The target was a KTSC domain-containing protein, with the sequence: MNLKPVSSSRMNAVGWENNTMFIKFKDGSVYAYMNVSESHYIDFINSPSLGSALARFDKIHPYHRV

The starting binder was an antibody Fv, with the sequences: VH: QVQLQQPGAELVQPGTSVRLSCKASGYTFTKYKMHWVKQRPGQGLEWIGEIYPKDGEANYNEKFKTKATLTVDKSSSTAYMQLSSLTSEDSAVYYCTRSDVKHEVLDYWGQGTLVTVSA VL: DIQMTQSPASLSASVGETVTITCRASGNTDGSIAWYQQKQGKSPQLLVYNFKKLADGVPSRFSGSESGTQYSLKINSLQPEDFGSYYCQHSDEKTWTFGSGTKLELK

Structure prediction before any mutation:
């Protein structure tokens, strides 16, 4: 799965596959967010602030470091 | 054993500049952002800005954009803040503190440097 | 920029009491919230991050919560070591803003 580059002060790239959103951070770490529907992923990547959108996802979706 | 070491005090004259240091140890310096926070006596905390040692990119609170300059020296794992054109308003304790890139939390703090600006 | 208004500014309480400190954002609540404790003459220490997650080593008598633009830190059964100042902090991708602070004093 290929991650798509994004403009963010802390994230380098994001991707989505099989109800899982993946984020690569600037420190090289990768996190998987579980139970993310395609529509929620689309809302995330279209957010005017990815950092703020991620704060909402942190509250709703289980996540772990890959 | 994460540590952020700061000098305890600086006595400086108005109109001059001072460069405060924050030496990091116990972790990989380039994996975390470094922040600077001002606290005047008896008052609250003010965020000055952040710098990411990996690429040297800094972001500032607009209030401090012309007052403070953040730099790092990766070889010595040291972050610096230069305060310019000092006035009595700059007399405060200045903390360095780090953040995780993922979680955006200030998890370890230096002990602070007390800057006193006196004529 | 978002301002974080903390209340109360100061609070007197006895050991064993339960207290709640609140912080209200002046506008858009996007971003994350953390809480810090600062004892007299010491550096701040992280208590709560990501709204309600406790930092390592923080006792379970501390809890964070949110409702709309209001965020709360609750301290159940105050202990002598809990007196000091408390700050909320909002961060978004670009800026970090501390609340005005709450001084918690022994009654």
């Amino acid at each position: 799965m290929n991650l798509k580059p994004v403009s963010s002060s802390r994230m380098n790239a994001v991707g989505w596959e099989n109800n899982t959103m993946f984020i690569k951070f600037k420190d090289g770490s990768v996190y998987a967010y579980m139970n993310v529907s395609e529509s929620h992923y689309i809302d995330f990547i279209n957010s005017p602030s990815l950092g703020s959108a991620l704060a909402r996802f942190d509250k709703i979706h289980p996540y772990h470091r890959v | 054993q994460v540590q952020l070491q700061q000098p305890g005090a600086e006595l400086v004259q108005p109109g001059t500049s001072v460069r405060l240091s924050c030496k990091a140890s116990g972790y990989t310096f380039t994996k975390y952002k470094m922040h600077w926070v001002k606290q005047r006596p008896g008052q609250g905390l003010e965020w000055i800005g952040e710098i990411y040692p990996k690429d040297g990119e800094a972001n500032y609170n607009e209030k401090f954009k012309t007052k403070a300059t953040l730099t790092v020296d990766k070889s010595s794992s040291t972050a610096y803040m230069q305060l310019s054109s000092l006035t009595s308003e700059d007399s405060a304790v200045y903390y360095c503190t780090r953040s995780d890139v993922k979680h955006e939390v200030l998890d370890y703090w230096g002990q602070g440097t007390l800057v006193t600006v006196s004529a | 920029d978002i301002q974080m208004t903390q209340s109360p500014a100061s609070l007197s309480a006895s050991v064993g009491e339960t207290v709640t400190i609140t912080c209200r954002a002046s506008g858009n609540t996007d971003g994350s919230i953390a809480w810090y404790q600062q004892k007299q003459g010491k550096s701040p220490q992280l208590l709560v991050y990501n709204f309600k997650k406790l930092a390592d080593g923080v006792p379970s008598r501390f809890s964070g919560s949110e409702s709309g633009t209001q965020y709360s830190l609750k301290i159940n059964s105050l202990q002598p070591e809990d007196f000091g100042s408390y700050y909320c902090q909002h961060s978004d991708e670009k800026t970090w803003t501390f609340g005005s602070g709450t001084k918690l004093e022994l009654k």

Antibody residues are marked HC (heavy chain) or LC (light chain), and unmarked residues belong to the target. Numbering runs sequentially along each chain and follows no antibody scheme.

The site included loops carrying Ser8, Ser9, Arg10, Lys26, Asp27 and Ser49, helical residues from Leu50 to Lys59, and the strand aromatics Phe25, Tyr31, Tyr33 and Tyr63. All structures and binding outcomes described here were predicted by computer, and none was measured. Each mutant was compared with the parent sequence, meaning the best design up to that point.

## Mutant 1: HC K102L

HC Lys102, in CDR-H3, lay against Phe25, Tyr31 and Tyr63, hydrogen-bonded to Tyr33 and formed a salt bridge with Asp58, while its backbone bonded to Arg10. For HC K102L, the prediction was weaker binding.

The mutant could not be placed reliably on the target, so its contacts were unknown. Leucine is hydrophobic like the stem of lysine, but it is shorter and lacks the amino group, which probably left Tyr33 and Asp58 without a partner.

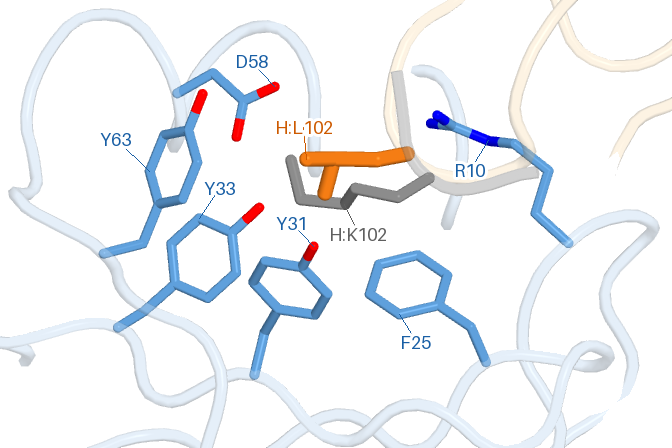
HC K102L is shown with the old side chain in gray, the new one in orange, and target residues, including Tyr33 and Asp58, in blue. Dashes in these pictures mark polar contacts in a single prediction; a bond that most other predictions lack is treated as absent in the text.

## Mutant 2: LC E93Y

LC Glu93, in CDR-L3, hydrogen-bonded to Ser8 and Ser9 and touched Gly51. Carrying LC E93Y, the antibody was predicted to bind about as well as the parent sequence, which was retained.

The tyrosine rested against Arg10 and Gly51 and bonded to the Gly51 backbone. These contacts may have offset the lost bonds to the serines.

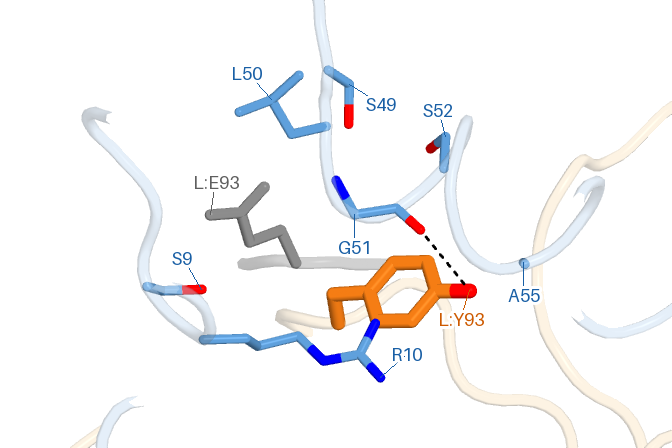
LC E93Y is shown with target residues including Ser9, Arg10 and Gly51.

## Mutant 3: HC E57I

HC Glu57, in CDR-H2, only grazed Lys26. The mutation HC E57I left predicted binding essentially unchanged and was not kept.

Isoleucine made no lasting contact with the target. A position so peripheral probably had little to gain or lose.

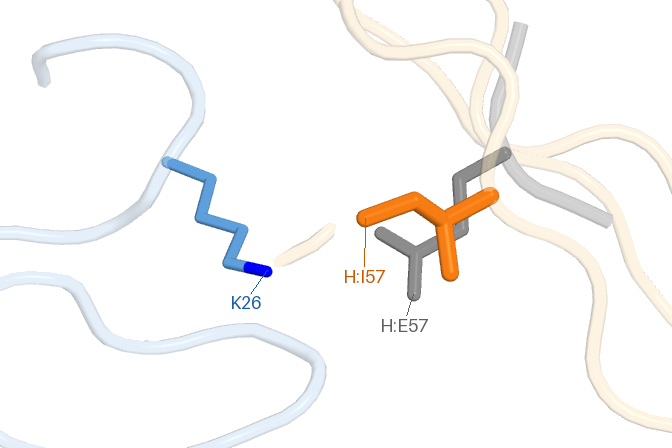
HC E57I is shown with target Lys26.

## Mutant 4: LC D30I

LC Asp30, in CDR-L1, sat against Ser52 and formed a salt bridge with Arg56. Given LC D30I, binding was expected to improve greatly, and this mutant became the parent sequence.

LC Ile30 bonded to Ser52 through its backbone, and LC Asp92 gained hydrogen bonds to Ser49 and the Ser52 backbone. The isoleucine side chain made no contact that explained the gain. It may instead have let the light-chain loops settle more favorably against the helix, outweighing an exposed salt bridge.

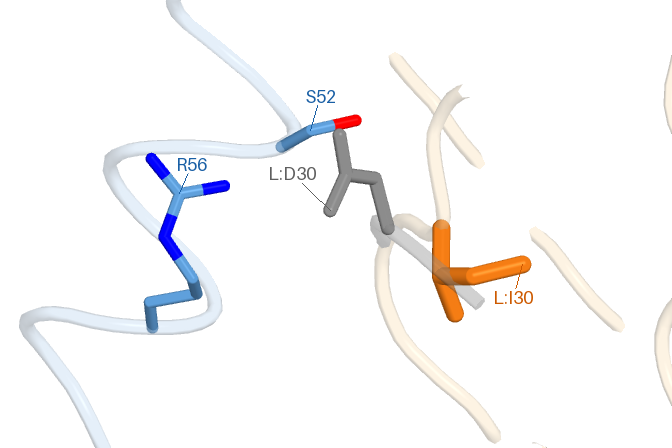
LC D30I is shown with target Ser52 and Arg56.

## Mutant 5: HC V101P

HC Val101, in CDR-H3, touched Arg10, Phe25 and Asp27, and its backbone bonded to Arg10. For HC V101P, the computed verdict was poorer binding.

Proline preserved these contacts, but others shifted. HC Lys31 and HC Tyr32 met Asp27, while hydrogen bonds from HC Lys54 to Lys26 and from LC Asp92 to Ser49 disappeared. Because proline restricts the backbone, it may have altered how the surrounding loops fitted in this parent sequence.

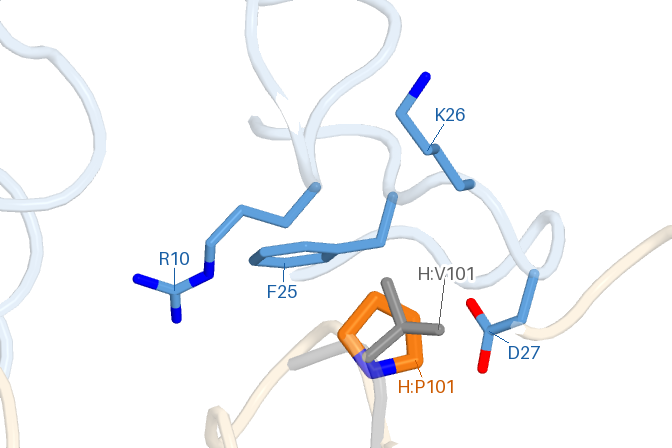
HC V101P is shown with target Arg10, Phe25, Lys26 and Asp27.

## Mutant 6: LC E93D

LC Glu93 now hydrogen-bonded to Ser8, Ser9 and the Gly51 backbone and leaned on Arg10. With LC E93D, the modelled interaction was weaker than that of the parent sequence.

Aspartate, one methylene group shorter, gained a salt bridge with Arg10 but lost Gly51, and the backbone bond from HC Val101 to Arg10 vanished. Moving the charge apparently disturbed the arrangement around the arginine.

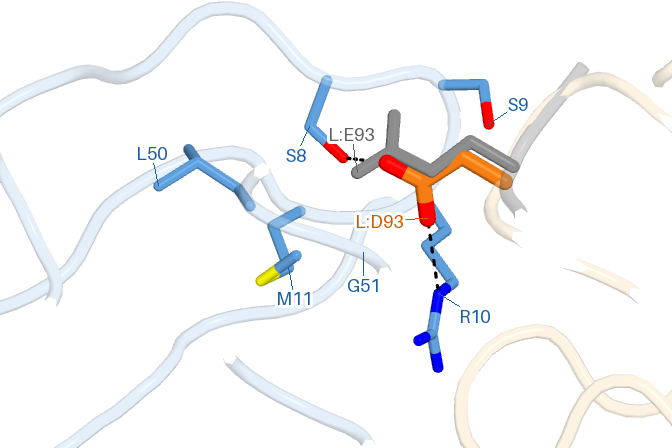
LC E93D is shown with target residues including Ser8, Ser9, Arg10 and Gly51.

## Mutant 7: LC F51D and LC K94Q

LC Phe51, in CDR-L2, covered Ala55 and Lys59, while LC Lys94, in CDR-L3, touched Ser9. Together, LC F51D and LC K94Q weakened predicted binding.

LC Asp51 formed a salt bridge with Lys59, LC Gln94 had no persistent contact, and LC Asp92 lost hydrogen bonds to Ser49 and Ser52. An ion pair may have been a poor exchange for aromatic packing, but neither mutation was tested alone.

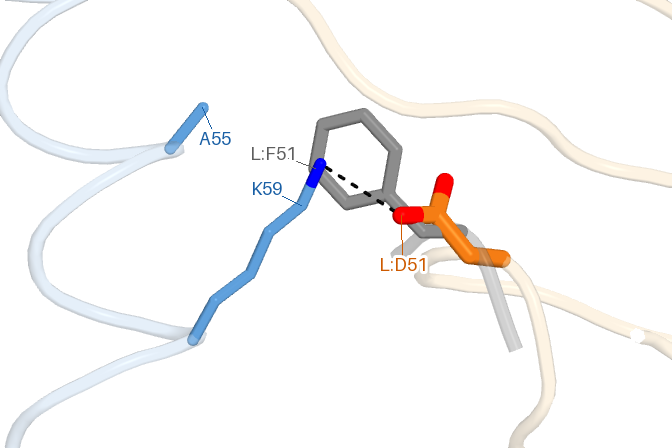
LC F51D is shown with target Ala55 and Lys59.

## Mutant 8: LC K53R and LC E93Q

LC Lys53, in CDR-L2, hydrogen-bonded to Tyr63, and LC Glu93 linked Ser8 and Ser9 with Gly51. Given LC K53R and LC E93Q, binding was expected to fall sharply.

LC Arg53 kept the bond to Tyr63 and added packing, whereas LC Gln93 retained only a bond to Ser9 and contact with Gly51. HC Lys33 also lost its bond to Ser9. The thinner network suggested that the neutral amide was a poor substitute for the carboxylate, although the arginine could have contributed.

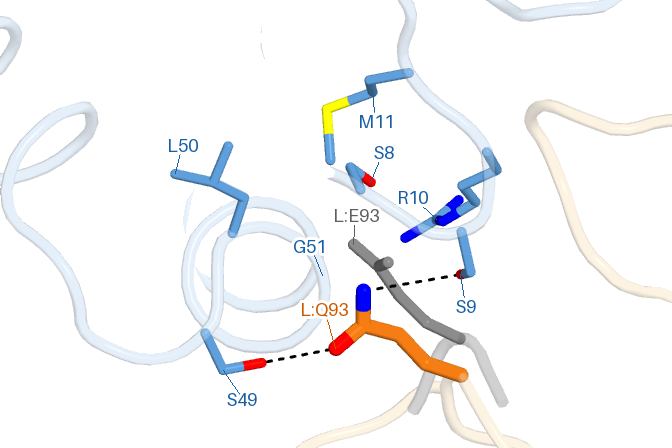
LC E93Q is shown with target residues including Ser8, Ser9 and Gly51.

## Mutant 9: HC K102S

HC Lys102 still stretched across the target's aromatic residues to Tyr33 and Asp58. For HC K102S, the prediction was much weaker binding.

Serine kept the backbone bond to Arg10 and touched Phe25 and Tyr31, but reached none of Tyr33, Asp58 and Tyr63. Taken with the leucine mutant, this implied that the site favored a long side chain ending in a positive charge.

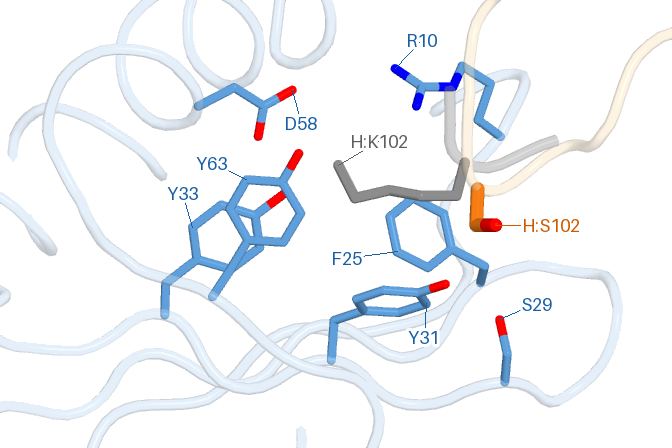
HC K102S is shown with target residues including Phe25, Tyr31, Tyr33, Asp58 and Tyr63.

## Mutant 10: LC S32E

LC Ser32, in CDR-L1, made only marginal contact with Ala55. Carrying LC S32E, the antibody was predicted to bind more strongly, and the mutation joined LC D30I in the parent sequence.

The longer glutamate lay against Ala55 and formed a salt bridge with Arg10, while LC Ile30 and LC Phe51 gained contacts with Arg56. These additions seemingly outweighed the cost of approaching the negatively charged Asp58.

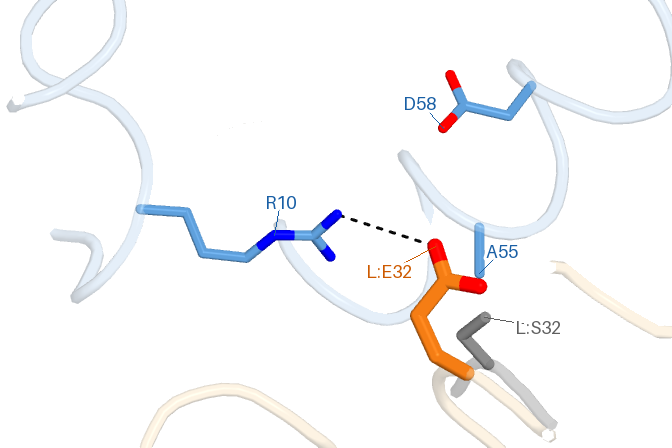
LC S32E is shown with target Arg10, Ala55 and Asp58.

## Mutant 11: LC E32P and LC E93D

LC Glu32 paired with Arg10 and touched Ala55, while LC Glu93 bonded to Ser8, Ser9 and Gly51. The combination of LC E32P and LC E93D greatly weakened computed binding.

Proline kept only the Ala55 contact. LC Asp93 paired with Arg10, and HC Val101 again lost its backbone bond to that residue. The new salt bridge evidently did not make up for the losses, though the two mutations' shares could not be separated here.

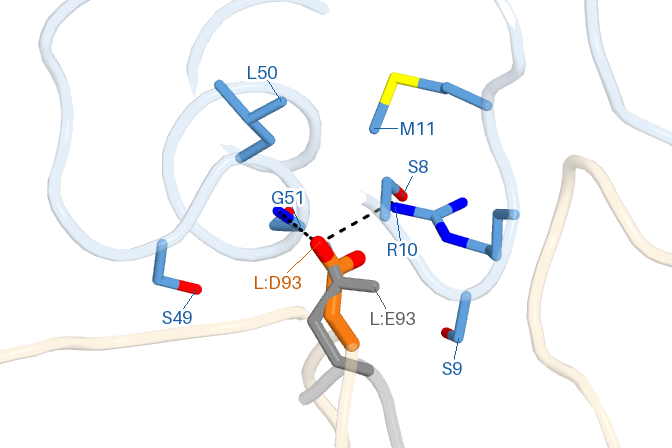
LC E93D is shown with target residues including Ser8, Ser9, Arg10 and Gly51.

## Mutant 12: LC E93D

LC Glu93, with its bonds to the two serines and Gly51, was next shortened while LC Glu32 stayed in place. Given LC E93D alone, binding was expected to diminish.

Aspartate bonded extensively to Ser8, Ser9 and Arg10, but Arg10 lost its salt bridge with LC Glu32 and its bond to the HC Val101 backbone. The aspartate probably drew the arginine away from its other partners. The milder decline than in mutant 11 suggested that LC E32P had done additional harm there.

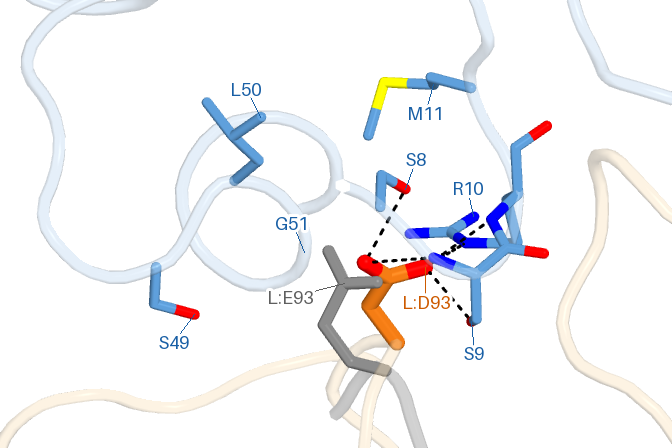
LC E93D is shown with target Ser8 to Met11 and Ser49 to Gly51.

## Mutant 13: HC V101P and LC N50Y

HC Val101 contacted Arg10 and Phe25, and LC Asn50, in CDR-L2, bonded to the Ala55 backbone. For HC V101P with LC N50Y, the prediction was stronger binding, and both entered the parent sequence.

HC Pro101 touched Arg10, Lys26 and Asp27 and kept the backbone bond to Arg10. LC Tyr50 settled against Asp58 and Tyr63. Since the proline alone had been unfavorable earlier, the tyrosine was the likelier source of the gain, although the parent sequence had changed in between.

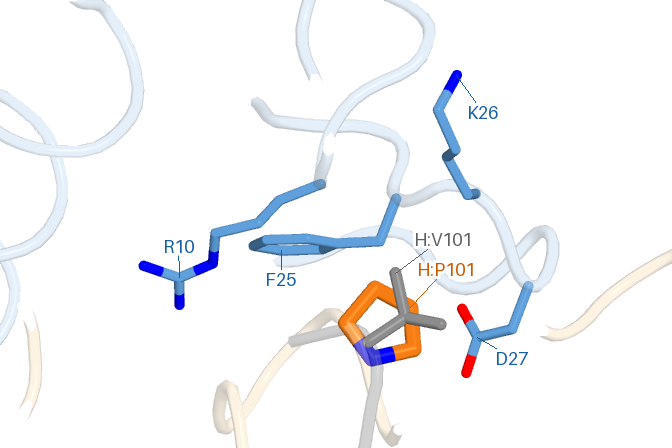
HC V101P is shown with target Arg10, Phe25, Lys26 and Asp27.

## Mutant 14: HC H103Y

HC His103, in CDR-H3, only brushed Arg10 and Tyr31. With HC H103Y, the modelled interaction was stronger than that of the parent sequence, and the mutation was kept.

The tyrosine packed against Tyr63, while LC Glu66 gained packing with Lys59 and LC Asp92 a bond to Ser52. The larger ring probably covered the target's aromatic patch more fully.

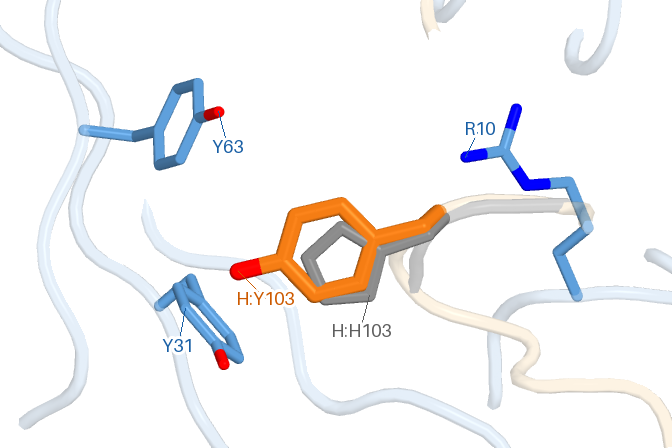
HC H103Y is shown with target Arg10, Tyr31 and Tyr63.

## Mutant 15: LC Y50N

LC Tyr50 rested on Asp58 and Tyr63. The mutation LC Y50N, which restored the original residue, greatly weakened predicted binding.

Asparagine scarcely reached Ala55, Asp58 and Lys59, and LC Glu32 lost its packing against Arg10. This reversion isolated the value of the tyrosine, whose ring presumably filled space that the small amide could not.

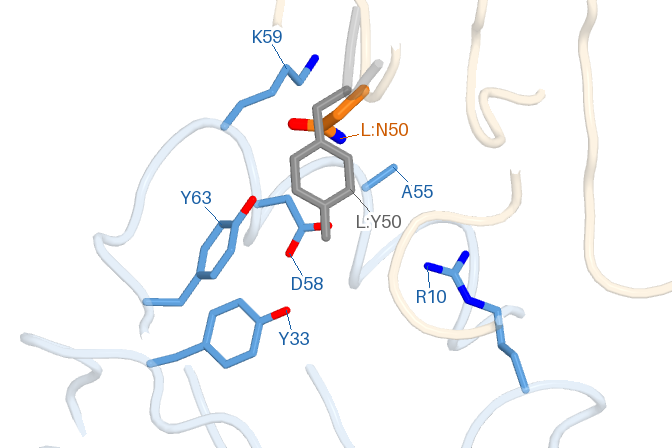
LC Y50N is shown with target residues including Ala55, Asp58, Lys59 and Tyr63.

## Mutant 16: LC E32R and LC Y50K

LC Glu32 paired with Arg10 but lay near Asp58, and LC Tyr50 covered Asp58 and Tyr63. Given LC E32R and LC Y50K, binding was expected to be greatly diminished.

LC Arg32 still touched Ala55 but brought positive charge close to Arg10. LC Lys50 hydrogen-bonded to Tyr63 without replacing the ring's packing, and neither new residue formed a salt bridge with Asp58. Repulsion and lost packing may both have contributed.

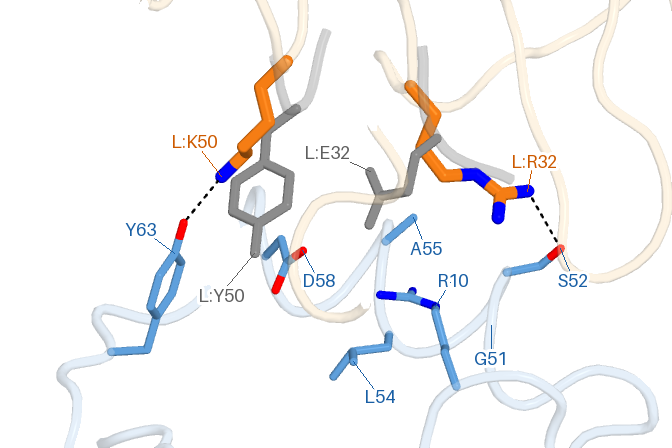
LC E32R and LC Y50K are shown with target residues including Arg10, Ala55, Asp58 and Tyr63.

## The final design

The best design was mutant 14, which carried HC V101P, HC H103Y, LC D30I, LC S32E and LC N50Y and was predicted to bind far better than the starting antibody.

Its sequences were: VH: QVQLQQPGAELVQPGTSVRLSCKASGYTFTKYKMHWVKQRPGQGLEWIGEIYPKDGEANYNEKFKTKATLTVDKSSSTAYMQLSSLTSEDSAVYYCTRSDPKYEVLDYWGQGTLVTVSA VL: DIQMTQSPASLSASVGETVTITCRASGNTIGEIAWYQQKQGKSPQLLVYYFKKLADGVPSRFSGSESGTQYSLKINSLQPEDFGSYYCQHSDEKTWTFGSGTKLELK

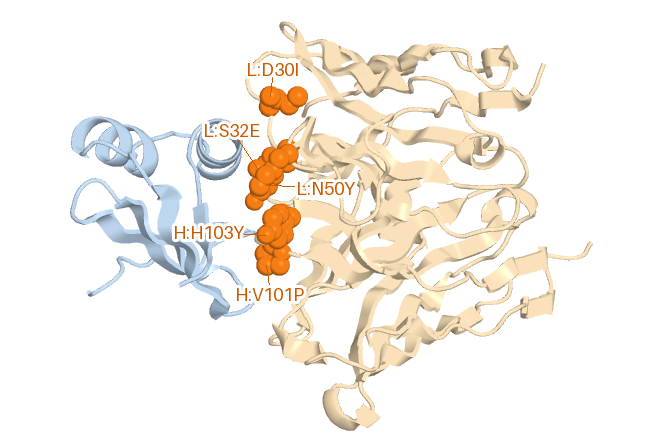
The final complex is shown with the target in pale blue, the antibody in pale orange, and the side chains that differ from the start as orange spheres.

The predictions favored a binder that engaged both the target's aromatic patch and Arg10. At the patch, they favored lysine at HC 102, long enough to cross the rings and reach Tyr33 and Asp58, with tyrosines at LC 50 and HC 103 against Tyr63. Around Arg10, they favored glutamate at LC 32, alongside the untested HC Glu104 and backbone bonds from HC 101 and HC 102. Isoleucine was much preferred to aspartate at LC 30, beside the helix. Glutamate suited LC 93, next to Ser8 and Ser9, although tyrosine was tolerated there in the starting antibody. Proline at HC 101 was never shown to help by itself.

The predictions argued against leucine or serine at HC 102, aspartate at LC 93 and asparagine at LC 50. Paired mutations also cast doubt on proline or arginine at LC 32, lysine at LC 50, aspartate at LC 51 and glutamine at LC 93. A new salt bridge was not enough in itself: the one favored mutant that added one also added packing and preserved the CDR-H3 backbone bonds to Arg10.